Fitting a nanobody to a 4,5-dioxygenase

The surface this nanobody covers on its target, a 4,5-dioxygenase from Pseudomonadota, is a long loop rich in charged and aromatic side chains, together with one face of a nearby helix and a small patch near the end of the chain. All the structures and effects on binding described here are computed predictions, not laboratory measurements.

The target sequence is: MSTRSTNTIQSWHAHVYFDAASRDAAWALRQIIEHALGATIELGRFHERPVGPHPQWSYQIAFTPAHFAEIVSWLTLNHGALDVFIHPNTGDSLSDHRDGALWIGQSYELKLGVFSG

The starting nanobody is: QLQLVETGGGLVKPGGSLRLSCVVSGFSISNAYMAWVRQAPGKELEWVSDIDVKWGDKYYADSVKGRFTISTDNAKNTLYLQMSSLKPEDTAVYYCAREEDTKTGSKIYWGQGTQVTVSS

Backbone model:
Amino acid sequence: MSTRSTNTIQSWHAHVYFDAASRDAAWALRQIIEHALGATIELGRFHERPVGPHPQWSYQIAFTPAHFAEIVSWLTLNHGALDVFIHPNTGDSLSDHRDGALWIGQSYELKLGVFSG
Amino acid sequence: QLQLVETGGGLVKPGGSLRLSCVVSGFSISNAYMAWVRQAPGKELEWVSDIDVKWGDKYYADSVKGRFTISTDNAKNTLYLQMSSLKPEDTAVYYCAREEDTKTGSKIYWGQGTQVTVSS
Repeated sequence: MSTRSTNTIQSWHAHVYFDAASRDAAWALRQIIEHALGATIELGRFHERPVGPHPQWSYQIAFTPAHFAEIVSWLTLNHGALDVFIHPNTGDSLSDHRDGALWIGQSYELKLGVFSG
Repeated sequence: QLQLVETGGGLVKPGGSLRLSCVVSGFSISNAYMAWVRQAPGKELEWVSDIDVKWGDKYYADSVKGRFTISTDNAKNTLYLQMSSLKPEDTAVYYCAREEDTKTGSKIYWGQGTQVTVSS
């Protein structure tokens, strides 16, 4: 088995998962995230439906490898009852979501069929 | 003023192809979350394809995977859906949609729709 350089990771995404019951908590956390981390992240759309591979409602937090420790540490301490899916972006979306997955809280089975590979 | 205008629908035989266009005004598509959504007669809305234009992520419903391709031309502020190998079950009104954040969550903005009819 050969190793892969971490230089292949172009960015990271974290996805805060929620549903209709936790929607208000997810929105509140999103405001806190924007206030606390907004200078270092980019927030995606607040999806009140499952999108892409995500089996839950969600929103995305995009960040660079340089901020990985800060962002992941903050989410680890402050996610509350909400679950967070984290994956790298290497250019191989299937591998990134299937093999590169990190979870804070409960994990979920992703809808990997949305990827062509 | 935000506007989403679909064109390119029509009547086509099974196995045929169509390209739908959605010309957007009032915002730049280059950082938008866009989708194609269809409604067949008497059916619920079906999200056919999504694109996160900023990150380049594209998603397809299983019913259209391998036959439809979503794309954008940011210079023309236009979203496309290339449809091939069309089937009678693809008959629907196709809507261009934009998902955006609001003060209280999210909202979906819809175009007027364009009719696609696949019939022999």

Residues are numbered sequentially along each chain, not by an antibody scheme. In the starting design, all three binding loops, CDR1, CDR2 and CDR3, meet the target stretch from E42 to P53, and CDR3 also reaches the helix carrying target R23, W27 and R30. Each candidate is made from the current lead, the best design so far, and compared with it.

The first candidate carries Y59H, which is predicted to reduce binding. In CDR2, binder Y59 rests against target G52 and P53, and with histidine there the nanobody can no longer be placed with confidence. Glycine and proline offer a good seat for an aromatic ring, so the smaller, more polar histidine may cover it less well. The starting design remains the current lead.

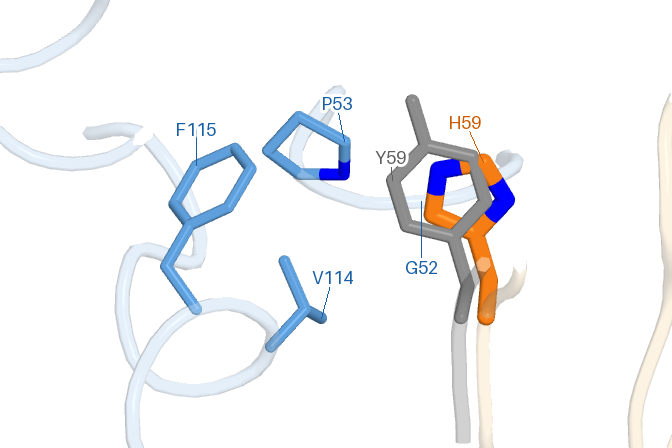
Y59H is shown near target G52, P53, V114 and F115, with the old side chain in gray, the new one in orange and target residues in blue. Dashes in these pictures mark polar contacts in a single prediction; the text counts only contacts that most of the models share.

In the modelled complex, the G105L candidate binds less favorably than the current lead. Binder G105, in CDR3, only grazes target R23, W27, F46 and E48, and the leucine version yields no reliable binding arrangement. Light contact need not mean spare room: leucine may crowd these neighbors, or the loop may need the backbone freedom of glycine. G105 stays.

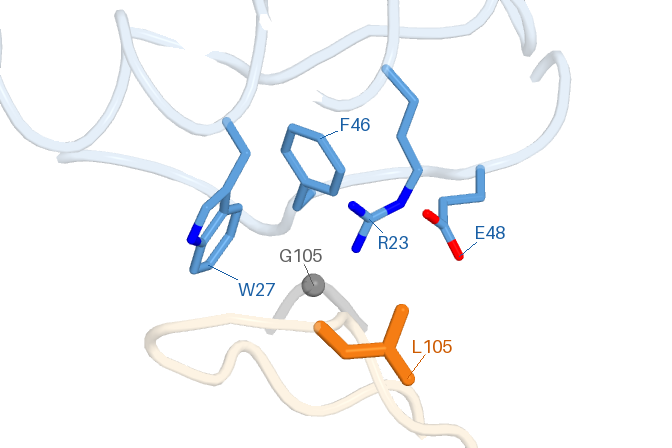
G105L is shown among target R23, W27, F46 and E48.

Under N31W, the predicted affinity hardly moves. Binder N31, in CDR1, makes a hydrogen bond to target R45 through its backbone, and tryptophan keeps that bond. The large ring finds no new partner, and the change is not carried forward.

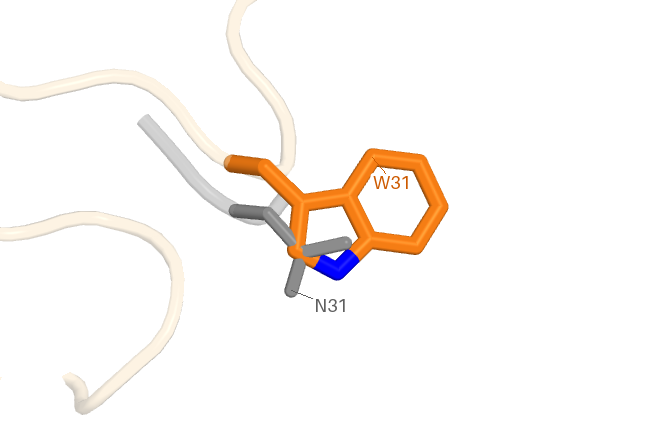
N31W is shown with no target residue close enough to be drawn.

N31Q also seems to leave predicted affinity about where it was. Glutamine preserves the same backbone hydrogen bond to target R45. With asparagine, tryptophan and glutamine all behaving alike, this position probably contributes through its main chain. The current lead keeps N31.

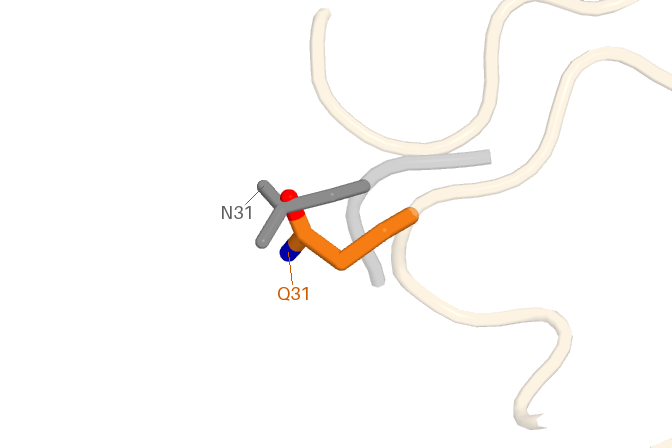
N31Q appears alone, as no target residue lies near enough to include.

In this binder, D101T is predicted to boost binding greatly. Binder D101, in CDR3, forms a salt bridge with target R30, leans on R45 and hydrogen bonds to the backbone of F46. Threonine gives up the first two contacts, keeps a hydrogen bond to that backbone and settles against target W27 and F46. Its hydroxyl can serve the polar backbone while its methyl group meets the aromatic rings, a combination that apparently suits this spot better than a charge. This candidate becomes the current lead.

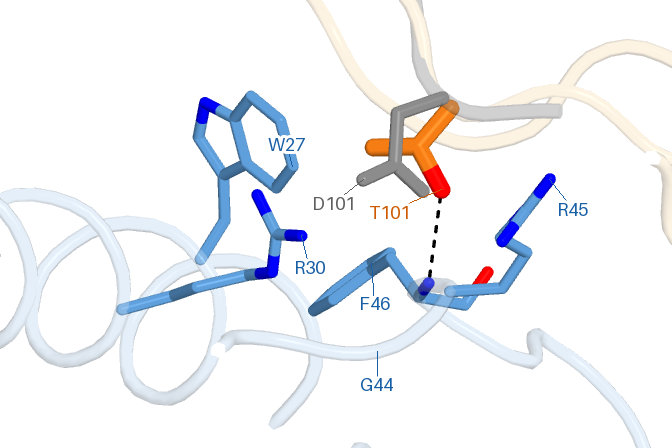
D101T is shown with target W27, R30, R45 and F46.

When modelled with the target, the T101A candidate binds far less favorably than the current lead. Alanine loses both the hydrogen bond and the contact with target W27 and F46, leaving only a faint touch on R45. Nearby, binder S106 gains a hydrogen bond to the target F46 backbone but stops resting on E48. Simply removing the aspartate's charge therefore seems insufficient to explain the advantage of threonine, which is retained.

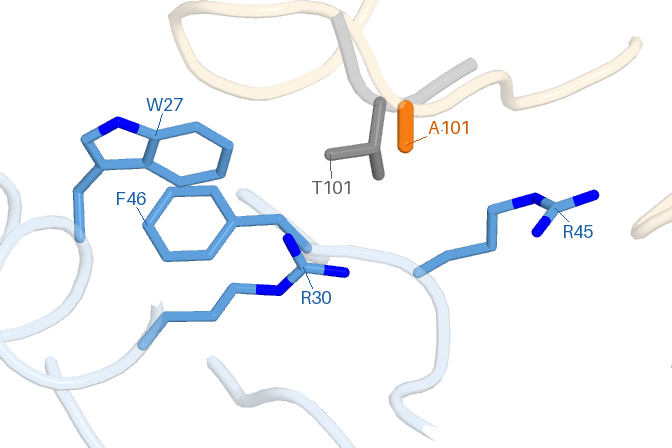
T101A is shown beside target W27, R30, R45 and F46.

Under T101E, the computed affinity drops sharply. Glutamate restores a salt bridge to target R30 and still lies against W27, but it loses both the packing and the hydrogen bond with F46. Binder S106 also loses its packing against target E48. Both acidic residues pair with R30 and both trail threonine by a wide margin, suggesting that the salt bridge cannot replace a close fit to the aromatic pair. T101 stays.

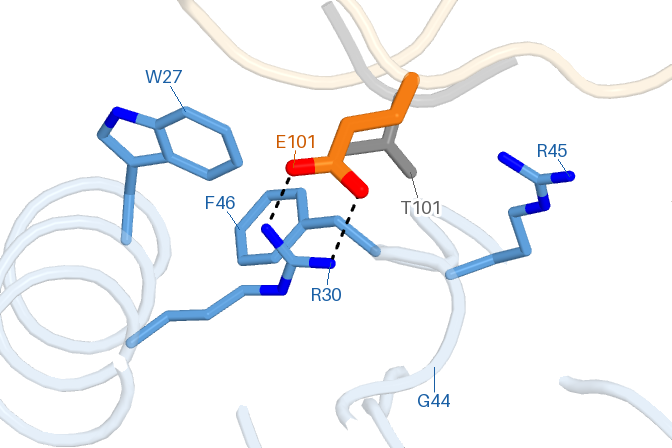
T101E is shown with target W27, R30, R45 and F46.

E99Y seems to diminish predicted affinity severely. Binder E99, in CDR3, lies against target H47, hydrogen bonds to it and forms a salt bridge with R49. Tyrosine removes the negative charge and adds a bulky ring, and no dependable complex emerges. Either difference could be responsible, and the change is dropped.

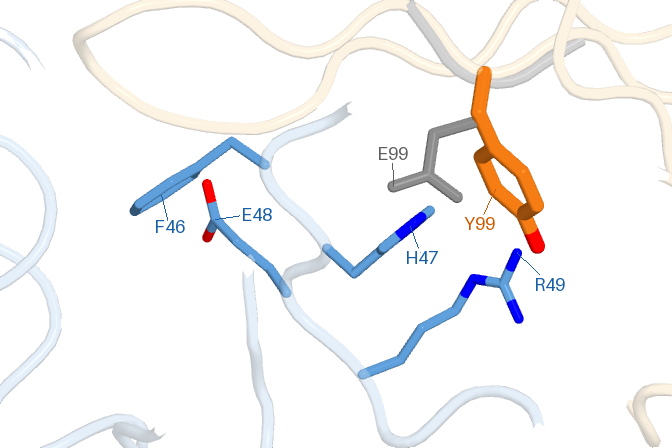
E99Y is laid onto the earlier design's pose, near target F46, H47, E48 and R49.

In this binder, E99V is expected to reduce binding heavily as well. Again the nanobody has no trustworthy placement. Since a large aromatic and a small hydrophobic residue both fare badly, the likelier cause is the missing carboxylate, which can engage target H47 and R49 at once. The current lead keeps E99.

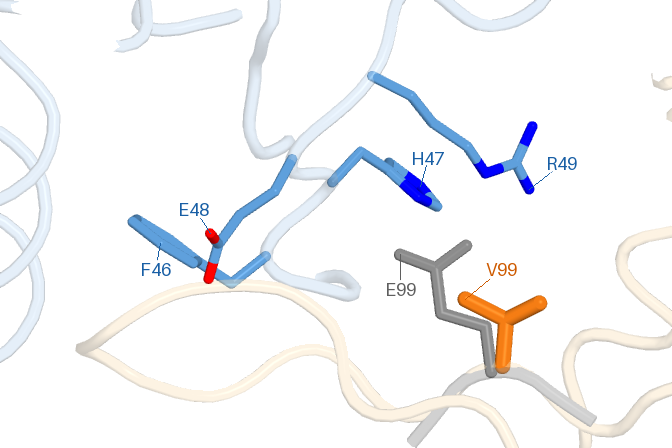
E99V is overlaid on the earlier design's pose, beside target F46, H47, E48 and R49.

In the computed complex, the Y33F/D50S/Y59V/T102I candidate binds much less favorably than the current lead. In the lead, binder Y33 lies against target R45 and H47, binder D50 pairs with target R49, binder Y59 covers target G52 and P53, and binder T102 brushes target W27. The candidate's own contacts cannot be assigned reliably. Losing the charge at 50 and the ring at 59 are plausible costs, but no single change can be blamed, and none is kept.

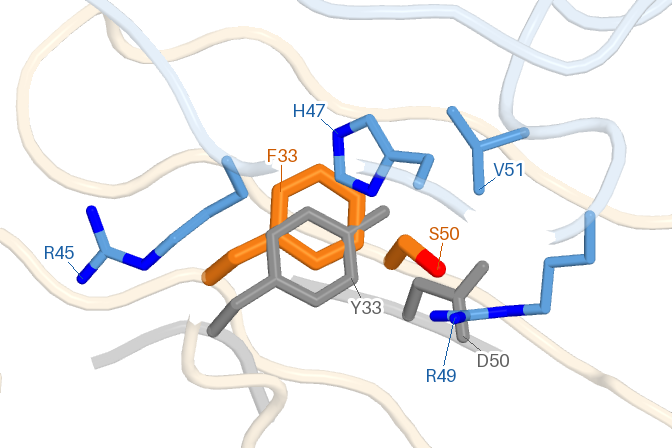
Y33F and D50S are shown with target R45, H47, R49 and V51.

Under N31Q/D50E/T101F/S106R, the predicted affinity falls steeply, and the binding geometry becomes uncertain. N31Q was neutral on its own earlier, which points toward the other changes. D50E lengthens the side chain that pairs with target R49, T101F replaces a small hydrogen-bonding residue with a large ring, and S106R puts a long, positive side chain where serine fits against target E48. Crowding is one possible explanation. The current lead stands.

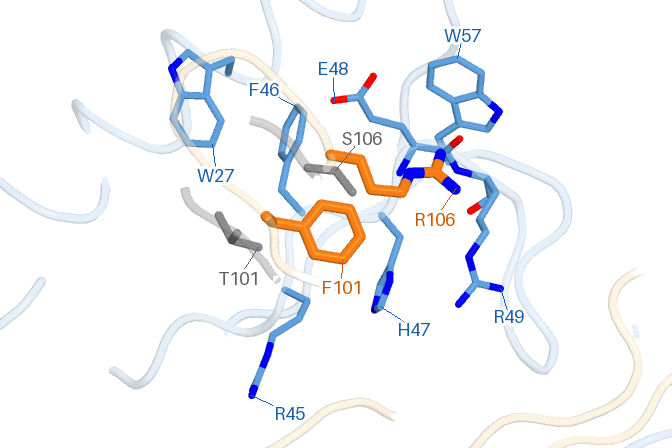
T101F and S106R are laid onto the earlier design's pose, with target residues including W27, F46, E48 and W57.

T101I seems to diminish affinity in the prediction, though less drastically than alanine or glutamate did. Isoleucine is branched like threonine and still sits against target W27 and F46, but it has no hydroxyl and loses the hydrogen bond to the F46 backbone. Binder S106 meanwhile trades its packing against target E48 for a hydrogen bond to it. The series suggests that contact with both rings supplies much of the benefit at 101, and the hydroxyl adds more. Threonine remains.

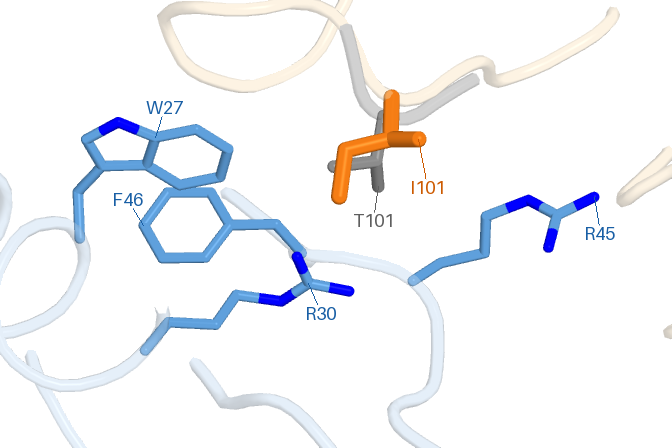
T101I is shown next to target W27, R30, R45 and F46.

In this binder, Y33W is predicted to boost binding. The CDR1 tyrosine rests on target R45 and H47, and tryptophan keeps both contacts while extending to V51. Aromatic rings stack well with the flat groups of arginine and histidine, and the broader indole probably helps by covering the nonpolar valine too. This candidate, carrying W33 and T101, becomes the current lead.

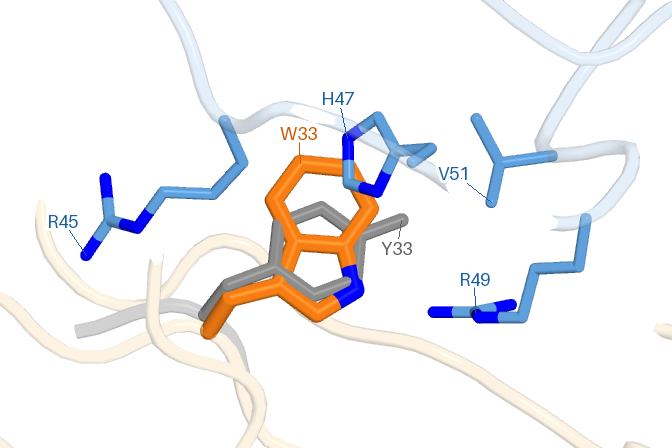
Y33W is shown with target R45, H47, R49 and V51.

Modelled against the target, the Y59R/E99R/G105R/S106T candidate binds far less favorably than the current lead and has no convincing placement. It removes the ring over target G52 and P53, turns the acidic partner of target R49 into a like charge, enlarges binder G105 and adds a branch beside target E48. The result agrees with the earlier losses at binder positions 59, 99 and 105, and extra arginines may be repelled by this arginine-rich surface. The individual effects cannot be separated, and the set is discarded.

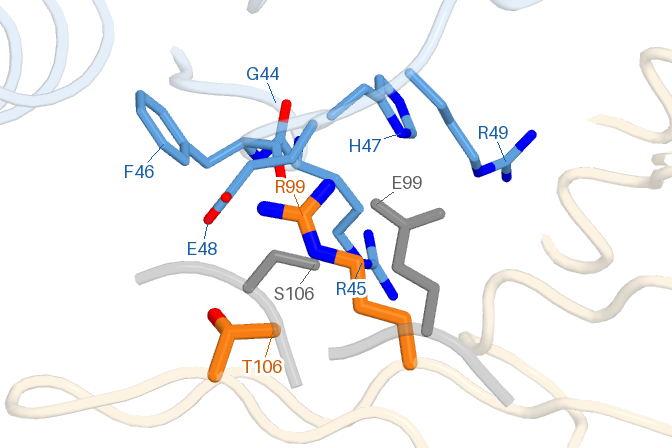
E99R and S106T are overlaid on the earlier design's pose, alongside target G44 through R49.

I29L/W55D/E100D/K103S seems to enhance predicted affinity. Binder positions 29 in CDR1 and 55 in CDR2 have no consistent contact with the target before or after. In CDR3, binder D100 now grazes target R45, while binder S103 keeps the lysine's light touch on target W27 and adds one on target Q31. These slight contacts do not explain the gain. A more negative binder may suit the target's arginines, or the loops may be better shaped, but no one change can take the credit. All four enter the current lead.

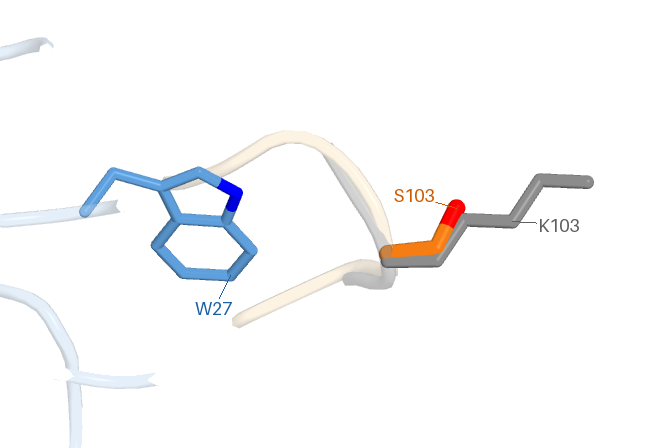
K103S is shown beside target W27.

In this updated binder, T101E is again predicted to reduce binding greatly. As before, glutamate contacts target W27 and bridges to R30 while losing both interactions with F46. This time binder S106 gains a hydrogen bond to target E48, which evidently does not compensate. The preference for threonine holds in both backgrounds, and T101 is kept.

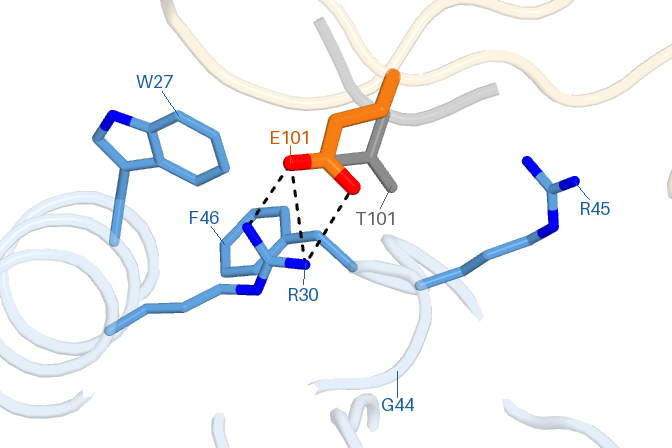
T101E is shown among target W27, R30, G44, R45 and F46.

In the modelled complex, the W33Y/D100E/T101D/S103K candidate binds much less favorably than the current lead. Each change restores a starting residue. Binder position 33 loses target V51, and position 101 exchanges its packing against target W27 and F46 for the old contacts with R30 and R45. The faint touches gained at 100 and 103 disappear, and binder S106 swaps packing against target E48 for a hydrogen bond. The earlier single changes implicate 101 and 33, while the roles of 100 and 103 remain unresolved. The current lead is unchanged.

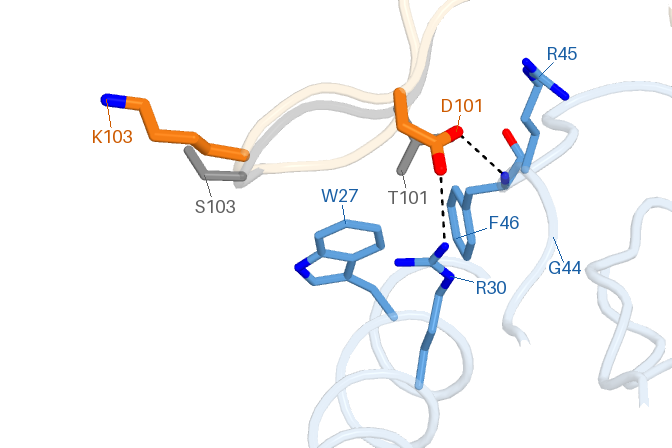
T101D and S103K are shown with target W27, R30, R45 and F46.

The best design overall is I29L/Y33W/W55D/E100D/D101T/K103S, which has a confidently modelled interface and is predicted to bind far better than the starting nanobody.

Its sequence is: QLQLVETGGGLVKPGGSLRLSCVVSGFSLSNAWMAWVRQAPGKELEWVSDIDVKDGDKYYADSVKGRFTISTDNAKNTLYLQMSSLKPEDTAVYYCAREDTTSTGSKIYWGQGTQVTVSS

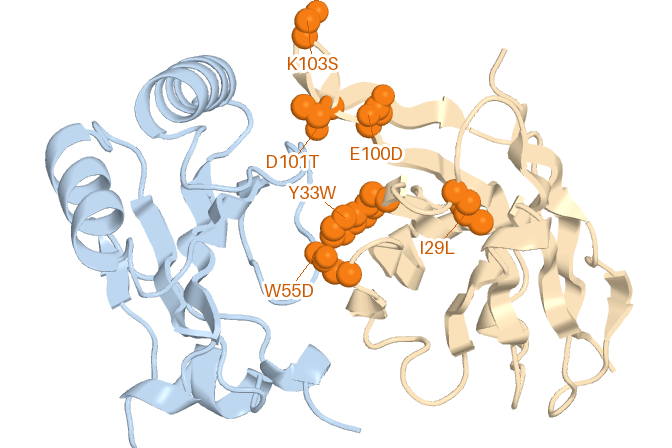
The whole final complex is shown with the target in pale blue, the binder in pale orange and the side chains that differ from the start as orange spheres.

Against this target, the predictions favor a small, uncharged residue at binder position 101 that can both nestle against target W27 and F46 and hydrogen bond to the F46 backbone, with threonine the best of those tried. They favor glutamate at 99 for target H47 and R49, tryptophan at 33 to span target R45, H47 and V51, and tyrosine at 59 over target G52 and P53. Position 105 does best left as glycine, while position 31 works through its backbone and tolerates quite different side chains.

The remaining contacts were never changed alone, so their importance is less certain. Binder D50 and framework W47 both engage target R49, binder K54 pairs with target E42, and framework K65 hydrogen bonds to the backbone of target G113. The backbones of binder T104 and S106 bond to target R23 and E48, respectively.

The predictions argue against an acid at 101, however inviting target R30 looks, and against giving up the acid at 99, shrinking the ring at 59 or adding bulk at 105. Replacing several established contacts at once also fares poorly. The favored binder keeps its acidic partners for target R49 and fits closely against the aromatic and nonpolar surfaces on either side.